# A minibinder against 6-carboxy-5,6,7,8-tetrahydropterin synthase

Target, the bacterial enzyme 6-carboxy-5,6,7,8-tetrahydropterin synthase: MYEVIITQPFVAAHRLKLYDGEWEPLHGHNWKVEVRLAGKDLDRIEVLIDFLEVKKELQAFLKEIDYTYLNENLKLEGRNPSAEVVAHWLFQNMKGKIQHPVARVTKVTVWETDDCAASYAEA

Starting design, a minibinder of 92 residues: GQSAEEVAAELAAELTQEEIEEMVDVILSHLSKERIEKLKEKVREAFENGDLSELRNIMLILQGVAIDRYGLPANATKEEFLAFFEELKAKQ

This is the structural model for those sequences.
């Protein structure tokens, strides 16, 4: 199984609604998104999928959340804007957009900070 | 006290385009020139259109980054944010 990995940053503010129904304080992060695609075969030039095409599609979806207050961003459909929710949203959009005969999106990881991340994956 | 949303709304109504762009330069100085210029373009368009909602959102981003990157207290009032910004600017 071959795997391709693309990373891109975005900036956004958010706060989470906690278990007691109260909001945490405001946070603003330099987020990093990692998208993984996998497949069993290479094409005639020994490539799984073109990095530039994956990066272009990822950048287009990130433009919808970059420099936004995620709590009020309609693209997240009122969900609590956790790293898990952002990862799921990006996964579903990238999966729907990438139409490739061999490669499939398998995982999106969203780094909130350098040491904290959440992922959504489909085996 | 003031919520971050109330602080952002007051700043959006009170600050000039030049003041907000200076805050972008200082608070987001870790971003590339291209990314800083894209945000400044959003600021300019918001002023041209009178879009206080967009300016409020930009102020929330600047507050959030100041909290997490530079240690602004999360419960800072408008006056505390402005004083914090002047101190941050003086260090650069």
């Amino acid at each position: 199984m071959y795997e391709v990995i693309i990373t891109q940053p975005f900036v956004a503010a958010h706060r989470l609604k906690l278990y007691d129904g109260e909001w945490e304080p405001l946070h603003g992060h330099n987020w990093k998104v990692e998208v993984r695609l996998a497949g069993k075969d290479l094409d005639r030039i020994e490539v799984l999928i073109d990095f530039l095409e994956v990066k272009k599609e990822l950048q287009a979806f990130l433009k919808e959340i970059d420099y936004t207050y995620l709590n009020e961003n309609l693209k997240l459909e009122g969900r609590n804007p956790s790293a898990e929710v952002v990862a799921h949203w990006l996964f579903q959009n990238m999966k729907g957009k990438i139409q490739h005969p061999v490669a499939r999106v398998t995982k999106v990881t969203v780094w909130e900070t350098d040491d904290c991340a959440a992922s959504y994956a489909e085996a | 006290g003031q919520s971050a949303e109330e602080v952002a709304a007051e700043l959006a109504a009170e600050l000039t385009q030049e003041e907000i762009e200076e805050m972008v330069d200082v608070i987001l100085s870790h971003l590339s020139k291209e990314r800083i210029e894209k945000l400044k373009e959003k600021v300019r368009e918001a002023f041209e259109n009178g879009d206080l909602s967009e300016l409020r959102n930009i102020m929330l981003i600047l507050q959030g980054v100041a909290i997490d990157r530079y240690g602004l207290p999360a419960n800072a009032t408008k006056e505390e944010f402005l004083a914090f910004f002047e101190e941050l600017k003086a260090k650069q």

The site on the target combined strand segments, P9 to A13 and H27 to N30, with neighboring loops. The loops presented the hydrophobic and aromatic side chains of L26, Y67 and Y69, along with the charges of R15, D66 and E72.

The starting binder met this surface mainly through helix 4, whose contacts ran from target E72 to H27 and G28. Helix 1 reached target R15, L26 and Y69, while helix 3 and the loop before it lay against target V11, N30, D66 and Y67. All structures and outcomes described here were computed predictions, untested by experiment. Every mutation was made in the binder, starting from the best design so far.

## 1. R56M

Methionine replaced R56 of helix 4, which had formed a salt bridge with target E72. The design scored far below the starting one and was set aside.

M56 made no lasting contact with the target. The likely cost was the lost charge pair, in a binder that had little other hold on target E72.

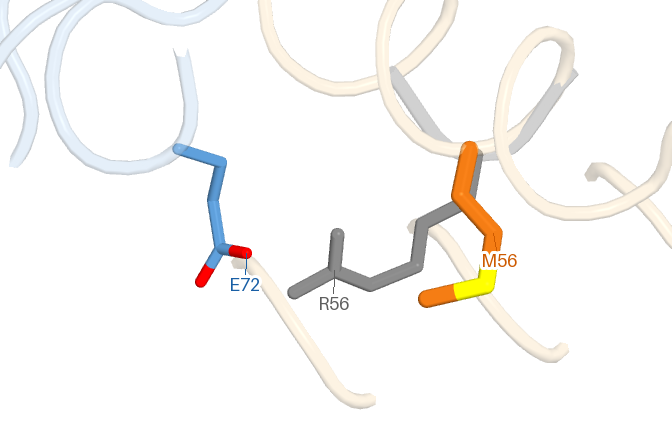
R56M beside target E72, with the old side chain in gray, the new one in orange and the target in blue. Dashes in these pictures mark polar contacts in a single prediction; the description keeps to bonds found in a majority of the models.

## 2. N57H

The next residue along helix 4, N57, only grazed target Y69 and E72. With histidine in its place, predicted binding was stronger, and this became the best design so far.

H57 packed against both target residues and hydrogen-bonded to E72. An imidazole ring offers a flat face as well as polar nitrogens, which probably suited a spot where a tyrosine and a carboxylate lay together.

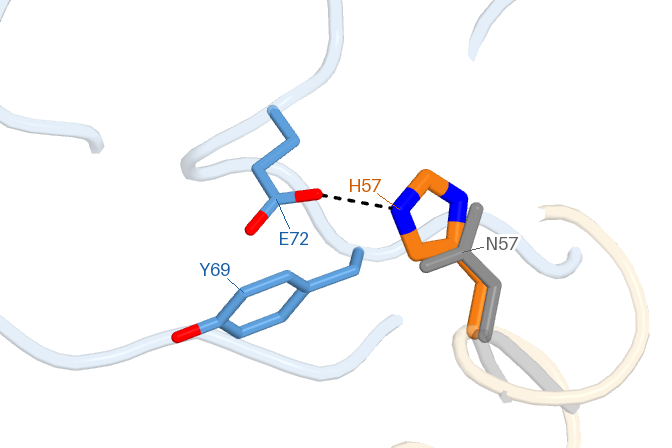
N57H with target Y69 and E72.

## 3. L60E

L60, in helix 4, rested against target L26 and Y69 and was changed to glutamate. Predicted binding was far weaker, and leucine stayed.

The binder could not be placed on the target with confidence, so no new contacts could be read. A plausible cause was the cost of stripping water from a carboxylate to set it against a leucine and an aromatic ring.

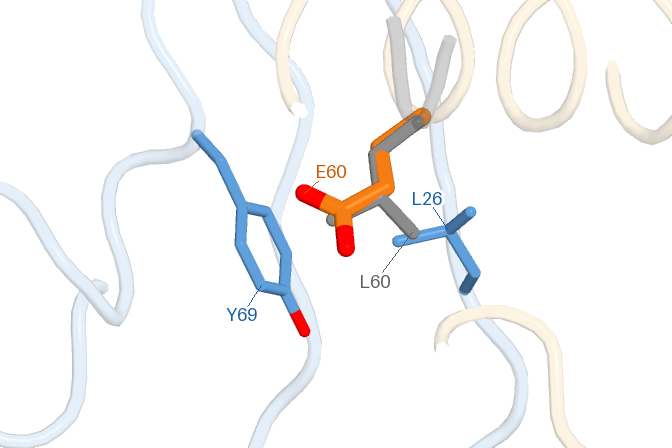
L60E with target L26 and Y69.

## 4. L60F

Phenylalanine was then tried in place of the same leucine, against target L26 and Y69. The design scored far below the best so far and was dropped.

F60 still touched both residues, but contacts shifted around it. Binder H57 lost its hydrogen bond to target E72 while gaining T68 and the backbone of Y69. Binder I61 reached target V11, and binder H30 stopped packing against target N30. The larger, rigid ring may have disturbed the seating of the helix, suggesting that shape mattered here as well as hydrophobicity.

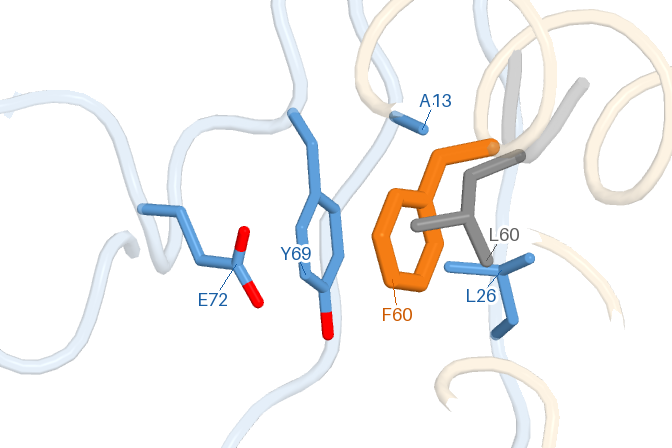
L60F among target A13, L26, Y69 and E72.

## 5. R35Q

In helix 3, R35 formed a salt bridge with target D66, lay against target Y67 and hydrogen-bonded to that tyrosine through its own backbone. Changing it to glutamine strengthened predicted binding, and R35Q was carried forward with N57H.

Q35 kept the backbone bond but exchanged the salt bridge for a hydrogen bond to target N30, which binder H30 released. Binder L31 shifted from target Y67 to N30, while binder K38 and H57 gained packing against target Y67 and T68, respectively. A shorter, neutral amide paired with the strand apparently served better than a long cation paired with the loop.

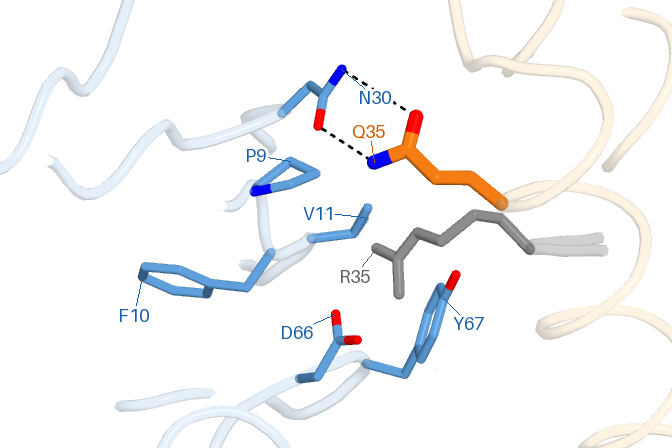
R35Q with target P9, F10, V11, N30, D66 and Y67.

## 6. L39G/I61V

This design shortened L39 of helix 3, which touched target Y67, and I61 of helix 4, which touched target V11, A12, A13 and Y67. It scored above the best design so far, and both mutations were kept.

G39 hardly reached target Y67, and V61 sat against target A12, Y67 and T68. Binder L28 now met Y67 as binder K38 left it, and binder G64 regained a backbone hydrogen bond with target G28 seen in the starting design. Binder H57 traded its hydrogen bond to target E72 for packing, and binder A74 left target P25. Less bulk may have let helix 4 settle against the strand, but neither mutation was tested alone.

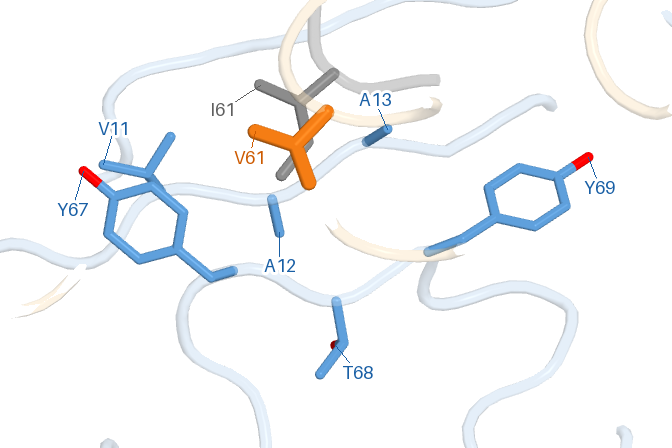
I61V with target V11, A12, A13, Y67, T68 and Y69.

## 7. L28D

Aspartate replaced L28 of helix 2, now resting against target Y67. Predicted binding was weaker, so the leucine was retained.

D28 hydrogen-bonded to the tyrosine, and binder K42 to the backbone of target D66, but binder Q35 lost its backbone bond to Y67. The new polar contacts apparently did not repay the loss of that bond and of nonpolar cover for the ring.

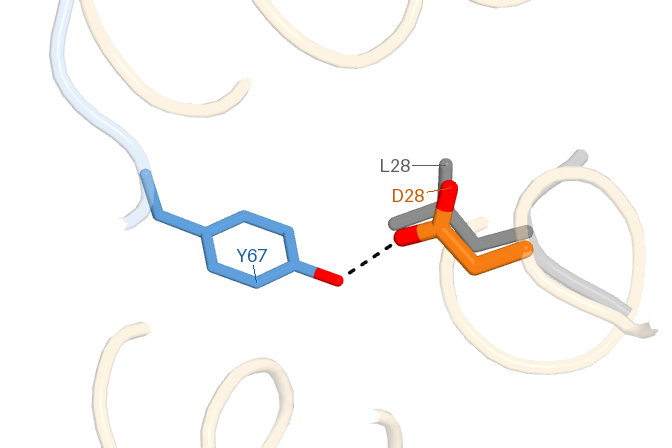
L28D beside target Y67.

## 8. L28D/E34H

The same change to the leucine on target Y67 was combined with histidine at E34, a helix 3 residue that just brushed target Q59. The pair scored below the best design so far and was discarded.

Binder D28 and K42 made the same hydrogen bonds as in the previous design, and H34 found no stable partner. Binder Q35 lost its bonds to both target N30 and Y67. Since L28D was unfavorable alone, it could account for the result, with no sign of rescue by E34H.

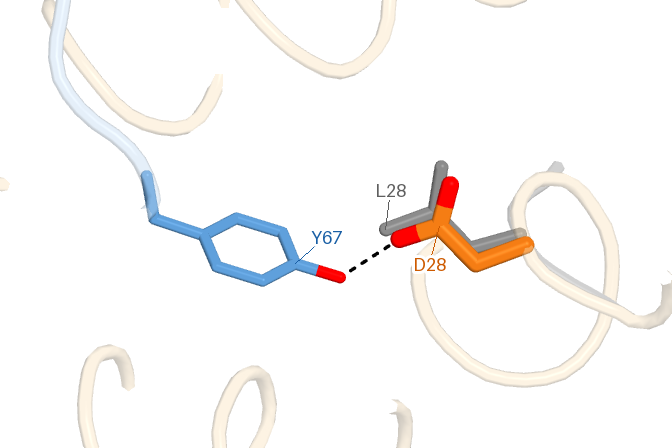
L28D, from the L28D/E34H design, beside target Y67.

## 9. V61W

V61 of helix 4, in contact with target A12, Y67 and T68, became tryptophan. Predicted binding was much weaker, and valine remained.

W61 lay against target V11, A12 and Y67, while the adjacent binder L60 lost target L26. The indole was probably too large for this central position and wedged the helix away from part of the site.

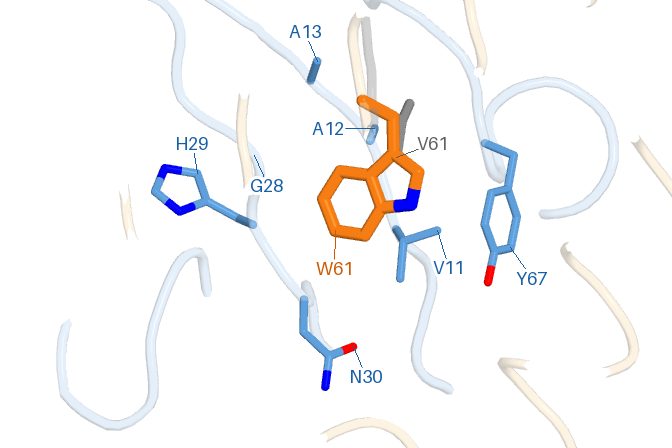
V61W among target V11, A12, A13, G28, H29, N30 and Y67.

## 10. K38D/R56G

Two positive side chains were replaced: K38 of helix 3, in marginal contact with target D66 and Y67, and R56 of helix 4, paired with target E72. The design scored about level with the best so far and was not adopted.

D38 put a negative charge near target D66, G56 had no steady contact, and binder V61 gained target V11. These contacts did not explain the tolerance, given the large cost of R56M. Perhaps binder H57, absent from that earlier design, now held target E72 well enough to make the salt bridge dispensable, though the paired mutations left this uncertain.

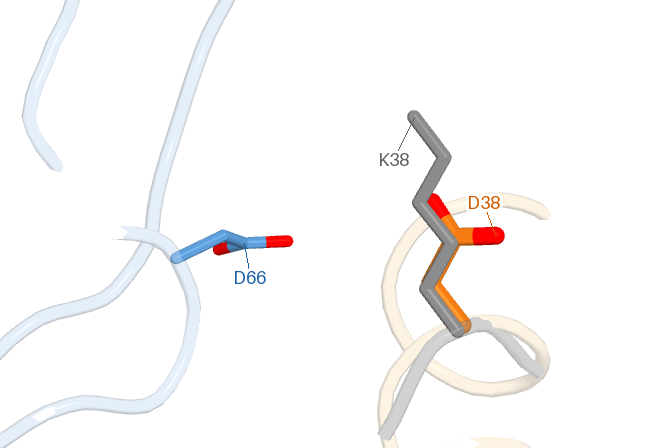
K38D beside target D66.

## 11. Q35K

Q35 of helix 3 touched target P9, hydrogen-bonded to target N30 and bonded through its backbone to target Y67. Lysine at this position gave weaker predicted binding and was not kept.

K35 preserved the backbone bond, lay along target F10 and V11, and formed a salt bridge with target D66. Like the original arginine, it made no bond to N30, supporting the inference that this neutral contact was worth more than the charge pair.

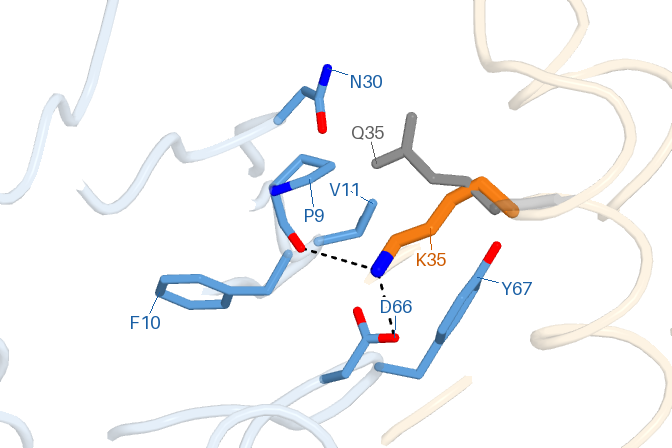
Q35K with target P9, F10, V11, N30, D66 and Y67.

## 12. Q35E/D68E

Glutamate replaced both Q35, the partner of target P9, N30 and Y67, and D68 of helix 4, which hydrogen-bonded to target H27 and the backbone of G28. The design scored below the best so far, and neither mutation was retained.

E35 kept only its backbone bond and brought a like charge close to target D66. E68 touched target H29 but lost the aspartate's hydrogen bonds, and binder L60 came off target L26. Repulsion at 35, excess length at 68, or both could have been responsible.

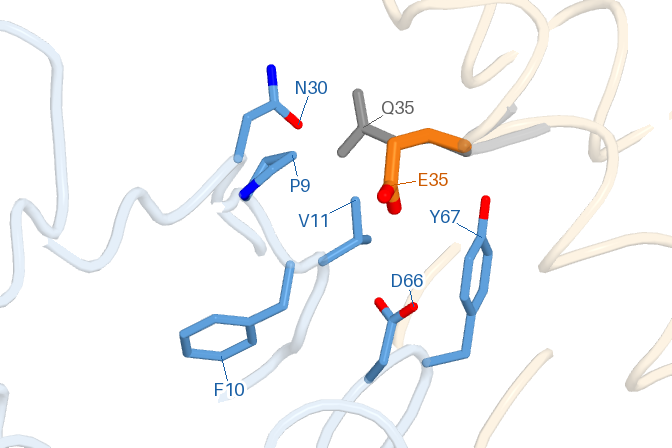
Q35E with target P9, F10, V11, N30, D66 and Y67.

## 13. V24W

V24 of helix 2, at the edge of contact with target Y67, was enlarged to tryptophan. Predicted binding weakened, and the mutation was dropped.

W24 packed against the tyrosine, and binder K42 gained a hydrogen bond to the backbone of target D66. Nothing was visibly lost, so the contacts offered no explanation.

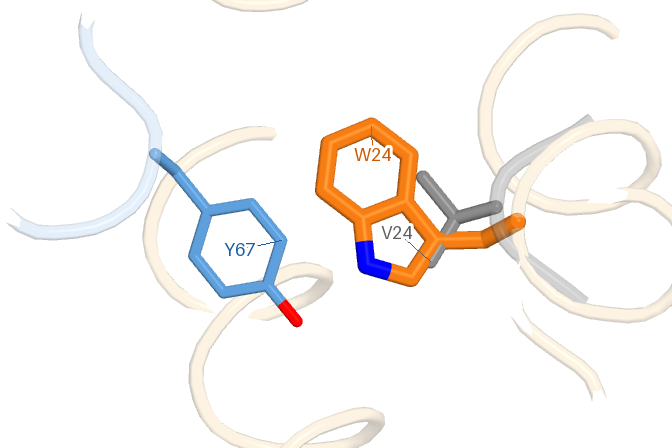
V24W beside target Y67.

## 14. R56K

Lysine replaced R56, the helix 4 partner of target E72. Predicted binding was essentially unchanged, and arginine stayed.

K56 maintained the salt bridge, and binder E5 added packing against target Y69. Either cation seemed able to fill this role.

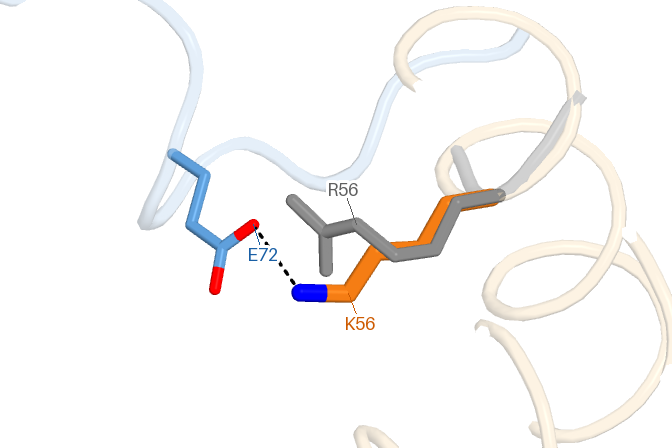
R56K beside target E72.

## 15. Q63W

Q63 of helix 4, which only skimmed target L26, became tryptophan. The design scored about the same as the best so far and did not replace it.

W63 packed against target L26, but binder A4 lost its contact there. Binder E5 and A74 gained packing against target Y69 and P25, respectively. The tryptophan may have largely exchanged one way of covering L26 for another.

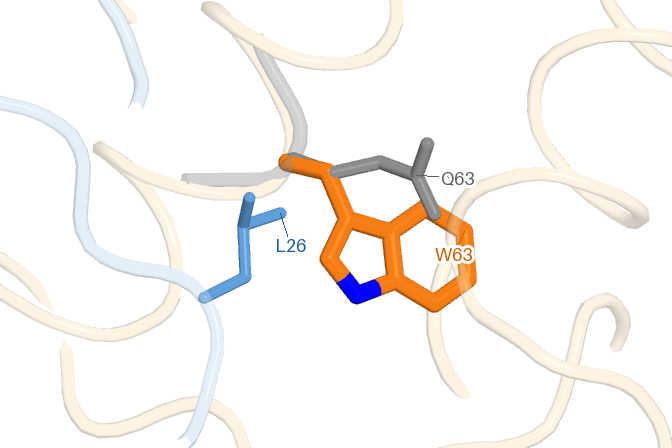
Q63W beside target L26.

## 16. L60G

Glycine removed the helix 4 side chain that lay against target L26 and Y69. This design scored below the best so far and was set aside.

G60 made only glancing contact with target A13 and L26. Binder R56 lost its salt bridge to target E72, although binder E5 gained packing against target Y69. The missing hydrophobic contact was the likely cost. Together with L60E and L60F, this pointed to a space suited to a medium-sized nonpolar residue.

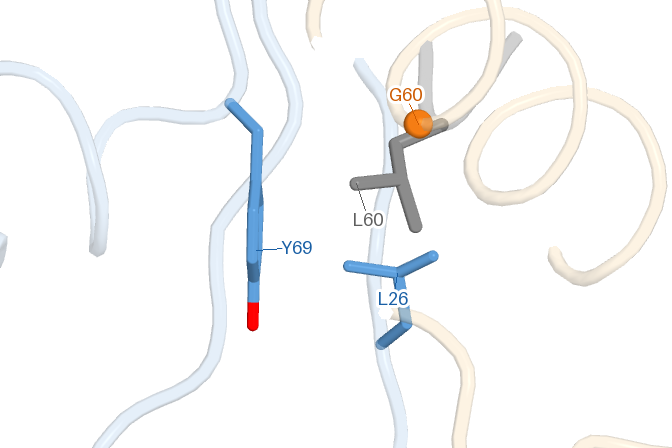
L60G with target L26 and Y69.

## 17. L31G/H57Y

L31, in the loop before helix 3, touched target V11 and N30. H57 of helix 4 touched target T68, Y69 and E72 and hydrogen-bonded to the backbone of Y69. With glycine and tyrosine in their respective places, predicted binding was weaker, and neither was kept.

G31 had no persistent contact. Y57 packed much as histidine had, but hydrogen-bonded to target E72 instead. Binder V61 lost target T68, while binder H30 and A74 regained target N30 and P25, respectively. Losing the leucine's packing was a plausible cause, but its effect could not be separated from the tyrosine's.

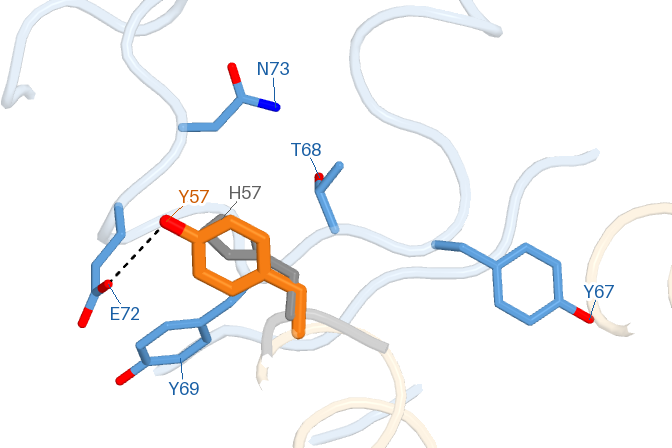
H57Y with target Y67, T68, Y69, E72 and N73.

## The final design and what the target wants

The best design overall was design 6, which carried R35Q/L39G/N57H/I61V. It scored far above the starting design, and its interface was predicted with confidence.

Final sequence: GQSAEEVAAELAAELTQEEIEEMVDVILSHLSKEQIEKGKEKVREAFENGDLSELRHIMLVLQGVAIDRYGLPANATKEEFLAFFEELKAKQ

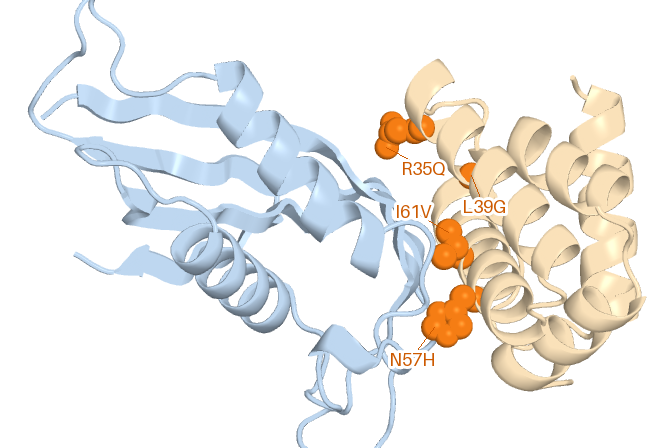
The final complex, with the target in pale blue, the binder in pale orange and side chains that differ from the start as orange spheres.

The predictions favored a closely seated helix 4 with side chains of moderate size: histidine at 57 against target T68, Y69 and E72, leucine at 60 against L26 and Y69, and valine at 61 against A12, Y67 and T68. Farther along, binder G64 and D68 hydrogen-bonded to the target strand at H27 and G28, and in helix 1, E5 paired with target R15, though none of these was tested alone. A cation at binder 56 paired with target E72 but seemed to matter less in the later designs.

Outside that helix, the predictions favored neutral glutamine at 35 for target N30 and leucine at 28 for target Y67, with leucine at 31 covering target V11. They disfavored charge at 35, an acid at 28 or 60, removal of the side chain at 60, and large aromatic rings at 24, 60 or 61, even where those rings made contact with the target.